Researcher: The target is a 4-oxalocrotonate tautomerase-like domain-containing protein.

Target sequence: MPFANFKVPEKTLTPKQKELIVTRTTELYVELYGERARANTMVLVEEVTDGGWGIGGDVLTLAMLGEATPTEDA

Starting minibinder sequence: SELERRVRQVAFILVELSGGPVAPRIAAPLLVALSRDLARDALEDDPRLLRRVERKFDLLDRAMKRALRRDPGLNVNVEFRRLFQRIFS

Predicted structure:
Amino acid sequence: MPFANFKVPEKTLTPKQKELIVTRTTELYVELYGERARANTMVLVEEVTDGGWGIGGDVLTLAMLGEATPTEDA
Amino acid sequence: SELERRVRQVAFILVELSGGPVAPRIAAPLLVALSRDLARDALEDDPRLLRRVERKFDLLDRAMKRALRRDPGLNVNVEFRRLFQRIFS
């Protein structure tokens, strides 16, 4: 059974965007494996709580992603 | 930039594929396709900006394919984030 698990930072995707991940991933599996994959594809979208995402030993926070940071367009 | 701000968070999608070892040649086009779909959703109201973003996703897709040819065992999530930041900066 195909299974895809996406991890995203909390508060970065809307419910509509999560639905897009589920539907597009399922359609891709159907393209790769045939229509039989549609009923058998499981997709999870897991949100990672702020403070729980590390890159290179540093914590990536929501503030760094620009939601609370006063970063402006150049 | 507004472009960077509106699509920035797309770079932080992590993909785990089941059914055996992660296949970078499958995971890479999936990440590009999903990111493009998320950007299309976010930019429906601005077709000029969307056209610019679509061209950047074409560049990203080609760059991911080149990276995979050079290192078929690369970490797709790390490489996608790195290339995304470079191309969309």

Modeller: All structures and effects on binding here are computed predictions, plausible but unmeasured.

Researcher: Leu14, on the binder's strand, makes a backbone hydrogen bond with target Lys7 and rests against Lys7 and Trp53. Does L14T diminish binding?

Modeller: No, predicted binding is about the same, so the parent sequence stays. Thr14 gives up the packing against Lys7 but keeps Trp53 and the hydrogen bond, which needs no particular side chain.

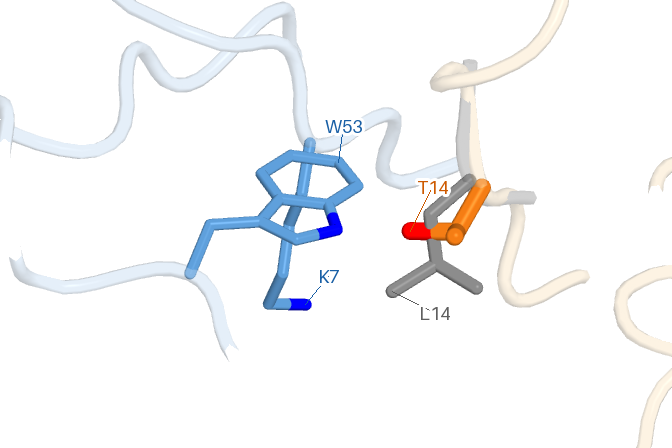
L14T beside target Lys7 and Trp53, with the old side chain gray, the new one orange and target residues blue. Throughout, dashed lines are the polar contacts of just the one model drawn; the text counts only contacts that most of the models share.

Researcher: Binder Leu34, in helix 2, lies against target Phe6, Ile21 and Arg24, while binder Arg81, in helix 4, grazes target Ile55. Is L34K with R81Q likely to hurt?

Modeller: Yes, it is predicted to hurt badly, and both are dropped. This candidate cannot be placed reliably on the target. A charge pushed into a largely hydrophobic patch is the likely cause, though neither mutation is isolated.

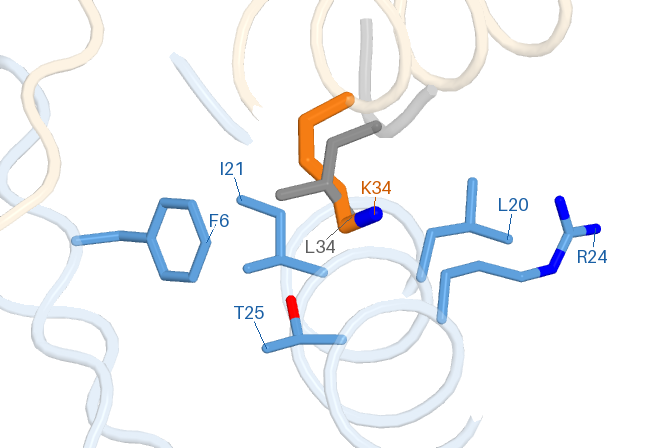
L34K with target Phe6, Ile21 and Arg24.

Researcher: The binder's loop residue Phe12 nestles among target Pro9, Trp53, Ile55, Leu60 and Leu65. Does F12Y improve or worsen binding?

Modeller: Neither; it is predicted to be neutral and is not kept. Tyr12 meets the same residues, suggesting that the ring does the work.

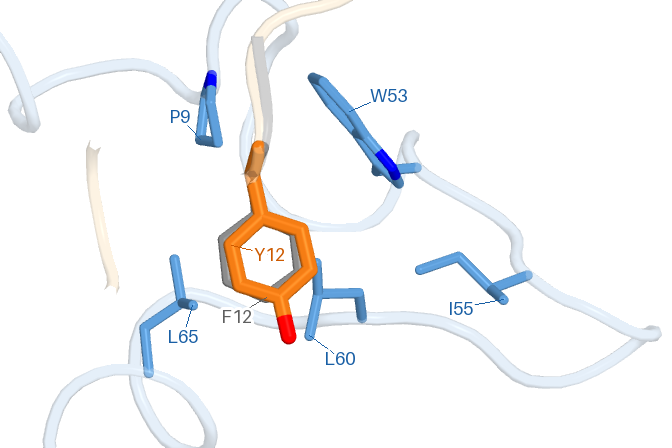
F12Y among target Pro9, Trp53, Ile55, Leu60 and Leu65.

Researcher: Ala33, in the binder's helix 2, just brushes target Arg24. Is binding weaker with A33Q?

Modeller: No, it is modelled as similar, and alanine stays. Gln33 finds no lasting partner, and a new contact between binder Ile13 and target Val8 brings no evident benefit.

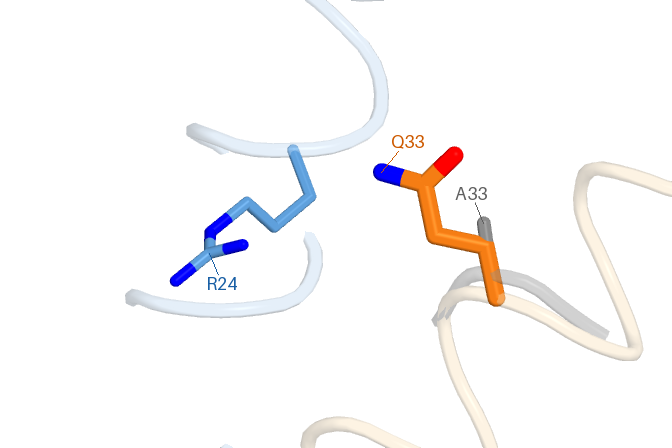
A33Q beside target Arg24.

Researcher: Leu17, on the binder's strand, touches target Ala4. Would L17V harm the interaction?

Modeller: No, the prediction hardly moves, and the parent sequence stands. The smaller valine still reaches Ala4.

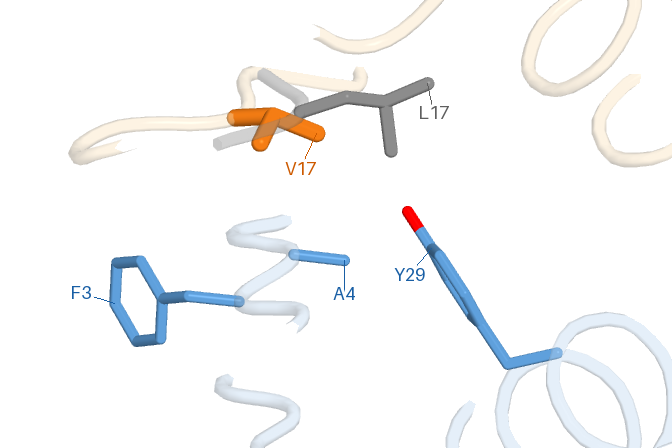
L17V with target Phe3, Ala4 and Tyr29.

Researcher: Is trimming that same leucine beside target Ala4 further, with L17A, better or worse?

Modeller: Neither, by prediction, so leucine stays. Ala17 only skims target Phe3, while binder Ile13 gains target Val8 and binder Leu14 loses its packing against target Lys7. Bulk at position 17 seems dispensable.

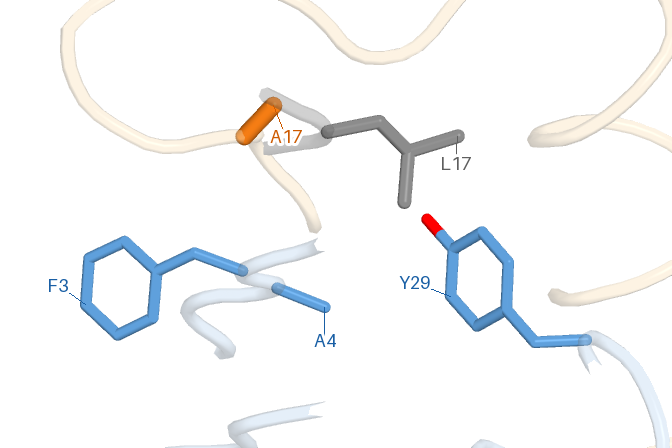
L17A with target Phe3, Ala4 and Tyr29.

Researcher: Ser1, at the binder's N-terminus, has no stable target contact. Does S1A reduce binding?

Modeller: No, computed binding is essentially unchanged, and serine stays. Ala1 has no stable partner either.

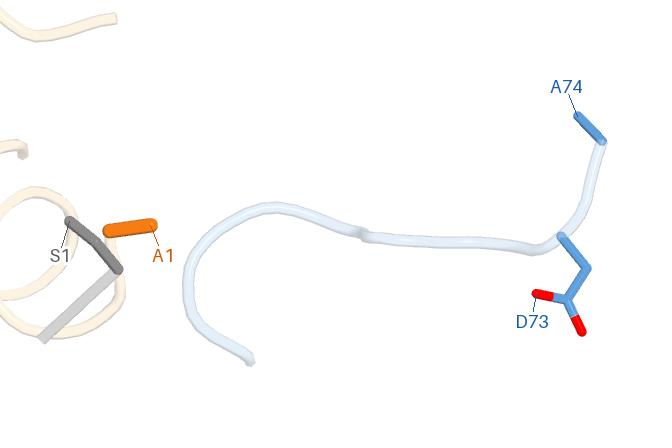
S1A with target Asp73 and Ala74.

Researcher: Back at binder Leu34, against target Phe6, Ile21 and Arg24, is L34V likely to hurt?

Modeller: No, it is predicted to help greatly, and it enters the parent sequence. Val34 keeps the same partners, and binder Ala33 now rests on target Arg24. The shorter side chain may let the helix settle closer, even though binder Arg40 ends up near the like-charged Arg24.

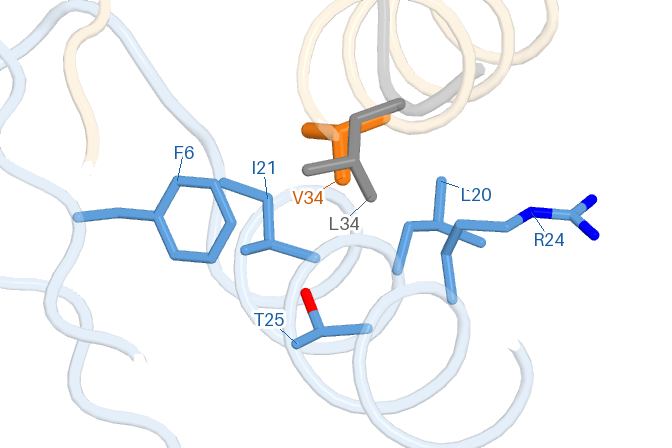
L34V with target Phe6, Ile21 and Arg24.

Researcher: Binder Arg6, in helix 1, has no lasting target contact, and binder Leu14 leans on target Lys7 and Trp53. Does R6K with L14Y improve or worsen things?

Modeller: Neither in the prediction, and the pair is left out. Lys6 remains unengaged. Tyr14 keeps the backbone bond and packing with Lys7 but loses Trp53, and binder Arg8 loses its hydrogen bond to the backbone of target Leu65.

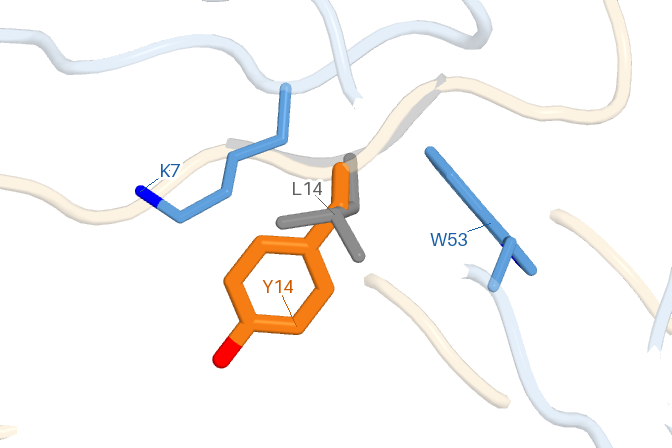
L14Y beside target Lys7 and Trp53.

Researcher: Gln9, in the binder's helix 1, touches target Thr12, and Leu30, in its helix 2, sits against target Phe6, Thr25 and Leu28. Is binding diminished by Q9T with L30K?

Modeller: Yes, predicted binding falls sharply, so neither is kept. No dependable bound arrangement emerges. Burying lysine in a hydrophobic site is the likelier problem, but Q9T may contribute.

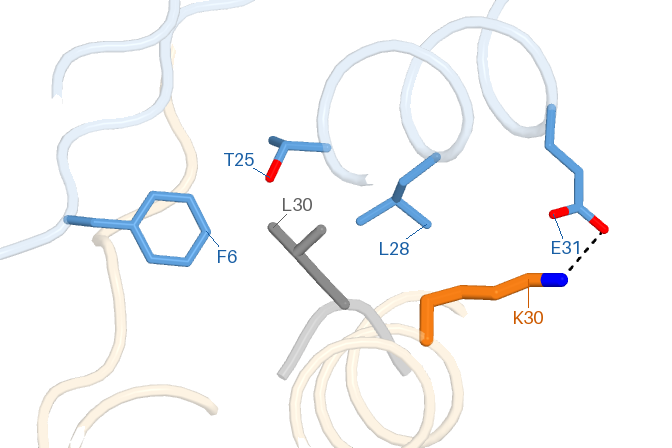
L30K with target Phe6, Thr25, Leu28 and Glu31.

Researcher: Binder Asp41, in helix 2, contacts target Lys16, Gln17 and Leu20, forming a salt bridge with the lysine. Would D41I hurt?

Modeller: Yes, it is expected to weaken binding, and aspartate stays. Ile41 touches the same residues but cannot form the bridge. Binder Glu44 also loses its bridge to Lys16, and binder Arg8 its bond to target Leu65. Packing apparently cannot replace charge pairing here.

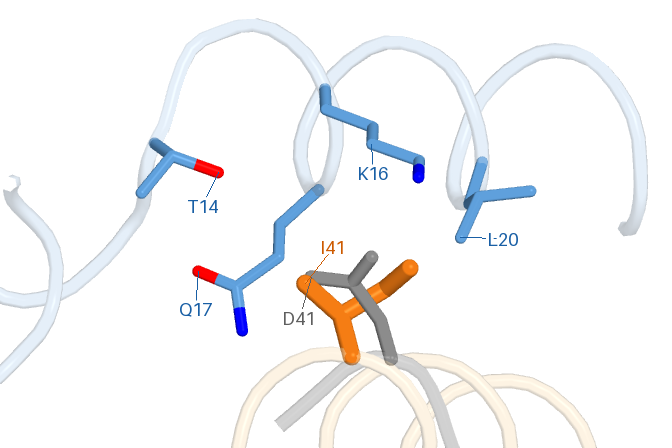
D41I with target Lys16, Gln17 and Leu20.

Researcher: With Val34 in place, binder Leu14 still contacts target Lys7 and Trp53. Does L14T now help or hinder?

Modeller: Neither; it is again modelled as neutral and is not adopted. Thr14 holds the backbone bond and Trp53, without the packing against Lys7.

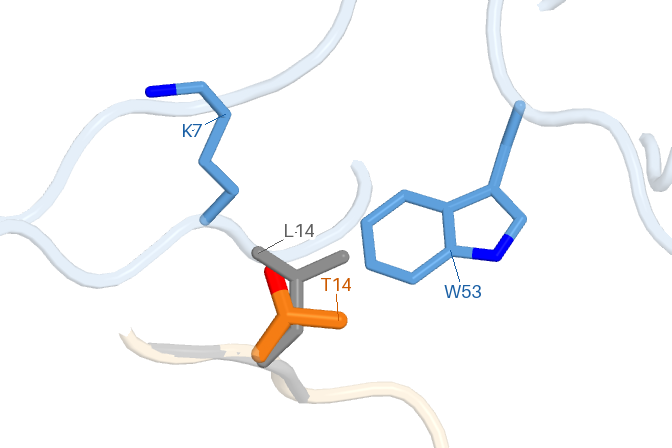
L14T beside target Lys7 and Trp53.

Researcher: Binder Val34 fits against target Phe6, Ile21 and Arg24. Does V34S weaken binding?

Modeller: Yes, predicted binding is weaker, so valine remains. Ser34 makes only glancing contact with those residues and target Thr25, and binder Leu14 loses its packing against target Lys7. Serine is probably too small and polar for this patch.

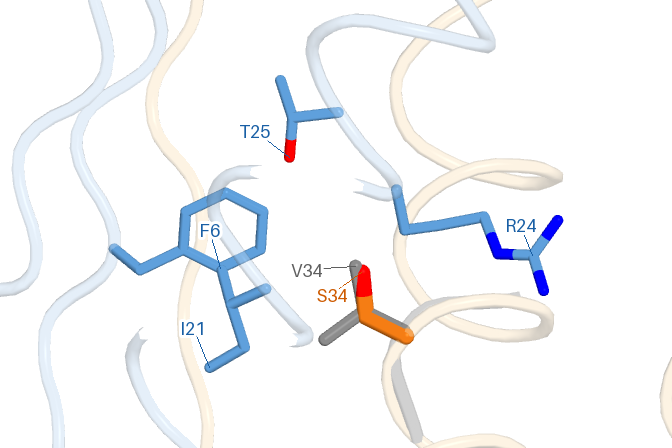
V34S with target Phe6, Ile21, Arg24 and Thr25.

Researcher: Is L17Y, putting a ring where binder Leu17 meets target Ala4, likely to do harm?

Modeller: No, the computed interaction is much the same, and the parent sequence is unchanged. Tyr17 only brushes target Phe3 and Tyr29, and binder Arg8 loses its bond to target Leu65. The ring seems to find no pocket.

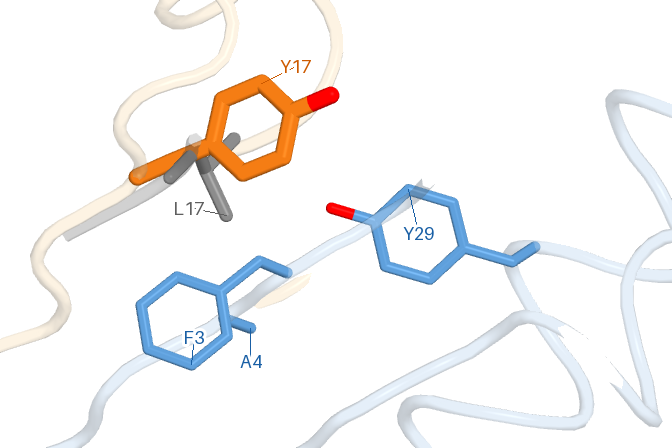
L17Y with target Phe3, Ala4 and Tyr29.

Researcher: Pro29, in the binder's helix 2, makes no persistent target contact. Does P29R improve or worsen binding?

Modeller: It improves predicted binding and joins the parent sequence. Arg29 lies along target Leu28 and forms a salt bridge with target Glu31, so its reach and charge probably explain the gain. Binder Leu38 also picks up target Leu13, while binder Arg8 loses its bond to target Leu65.

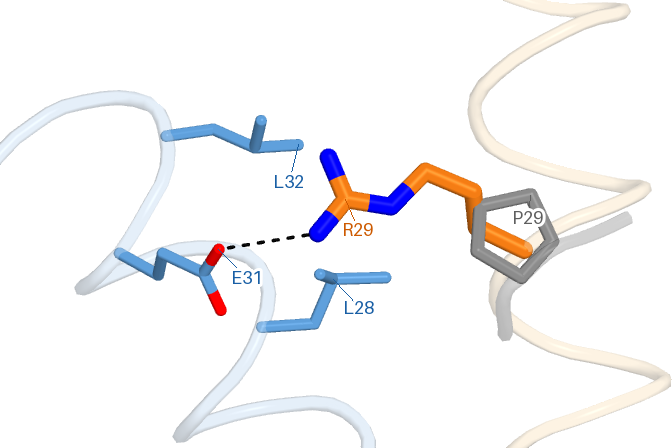
P29R with target Leu28, Glu31 and Leu32.

Researcher: In that helix, Val34 contacts target Phe6, Ile21 and Arg24, and binder Leu38 contacts target Leu13, Gln17 and Ile21. Is binding diminished in the candidate with V34L and L38Y?

Modeller: Yes, the predicted loss is large, and both are rejected. Leu34 keeps its partners, but Tyr38 retains only Gln17. Binder Ile13, Ala33 and Asp41 lose packing against target Phe6, Arg24 and Lys16, respectively, although binder Arg8 and Gln9 gain target Leu65 and Thr12. The added bulk may lift the helix. V34L undoes an earlier large gain, so the tyrosine's share is unclear.

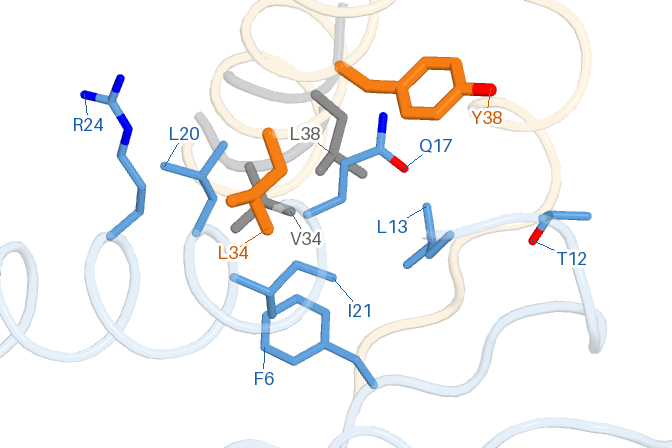
V34L and L38Y with target Phe6, Leu13, Gln17, Ile21 and Arg24.

Researcher: Binder Leu14 still rests on target Lys7 and Trp53. Would L14Y alone hurt?

Modeller: No, binding is expected to stay about level, and the mutation is not kept. Tyr14 holds Lys7 and the backbone bond but loses Trp53, and binder Leu38 loses target Leu13.

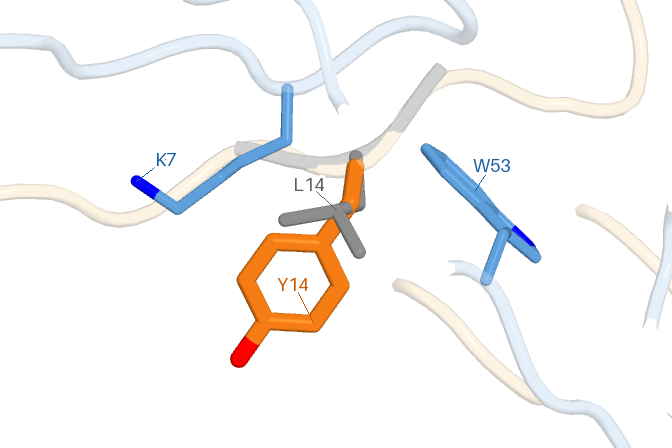
L14Y beside target Lys7 and Trp53.

Researcher: Binder Leu14 touches target Lys7 and Trp53, and binder Leu17 touches target Ala4. Is combining L14T and L17V better or worse?

Modeller: Better, by prediction, and both enter the parent sequence. Thr14 keeps Trp53 and the backbone bond, losing the Lys7 packing, while Val17 keeps Ala4. These contacts do not explain the gain. Beta-branched residues favor strands and may together steady this one, but each was neutral alone in earlier parent sequences, so neither gets sole credit.

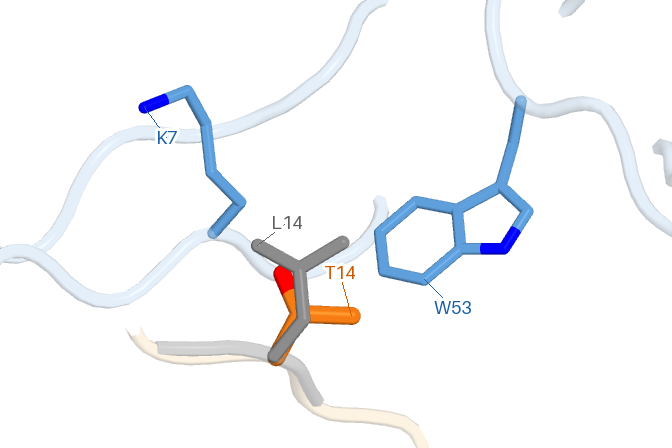
L14T beside target Lys7 and Trp53.

Researcher: Glu16, on the binder's strand, forms a backbone hydrogen bond with target Asn5. Does E16H diminish binding?

Modeller: No, modelled binding is about equal, and glutamate stays. His16 makes the same backbone bond.

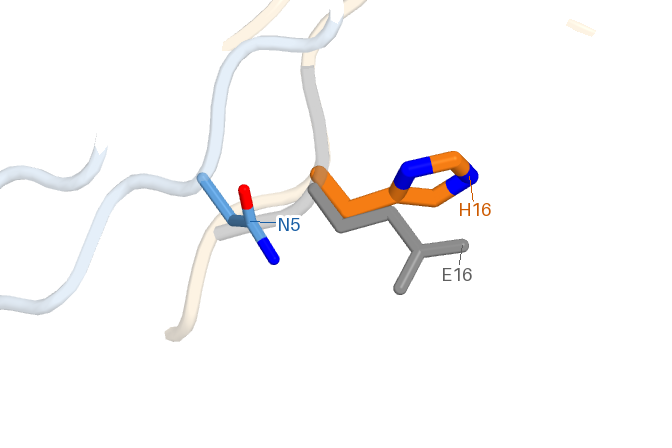
E16H beside target Asn5.

Researcher: Which candidate is best overall?

Modeller: The one carrying L14T, L17V, P29R and L34V. It is predicted to bind far better than the start, with a confidently modelled interface.

Its sequence: SELERRVRQVAFITVEVSGGPVAPRIAARLLVAVSRDLARDALEDDPRLLRRVERKFDLLDRAMKRALRRDPGLNVNVEFRRLFQRIFS

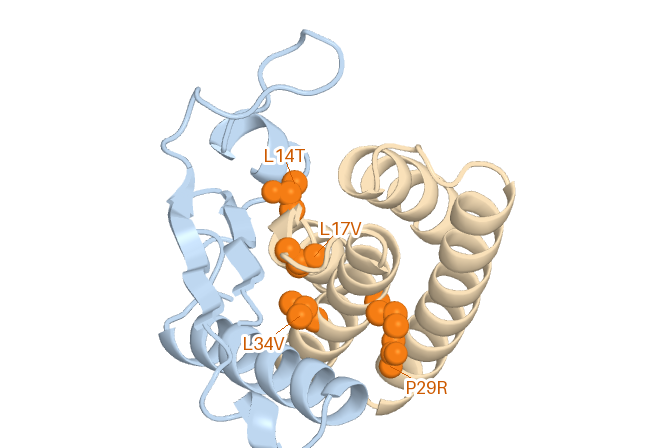
The final complex, with the target pale blue, the binder pale orange and side chains that differ from the start as orange spheres.

Researcher: What does this target want from a binder?

Modeller: The predictions favor a closely fitting hydrophobic face on helix 2, with binder Leu30, Val34 and Leu38 covering target Phe6, Ile21 and Leu28. Position 34 is the clearest case, with compact, nonpolar valine preferred over both leucine and serine. Complementary charges border that face: binder Arg29, Asp37 and Asp41 pair with target Glu31, Arg24 and Lys16, respectively, though Asp37 is never varied.

They also favor a strand whose backbone at positions 14, 16 and 18 pairs with target Lys7, Asn5 and Phe3. The positions varied there are tolerant, with Thr14 and Val17 together doing best. An aromatic ring at binder position 12, phenylalanine or tyrosine, occupies the patch around target Trp53.

The predictions argue against replacing the binder's Asp41 with a hydrophobic residue. They also disfavor lysine at 30 or 34 and added bulk at 34 and 38 together, although those warnings rest on paired mutations.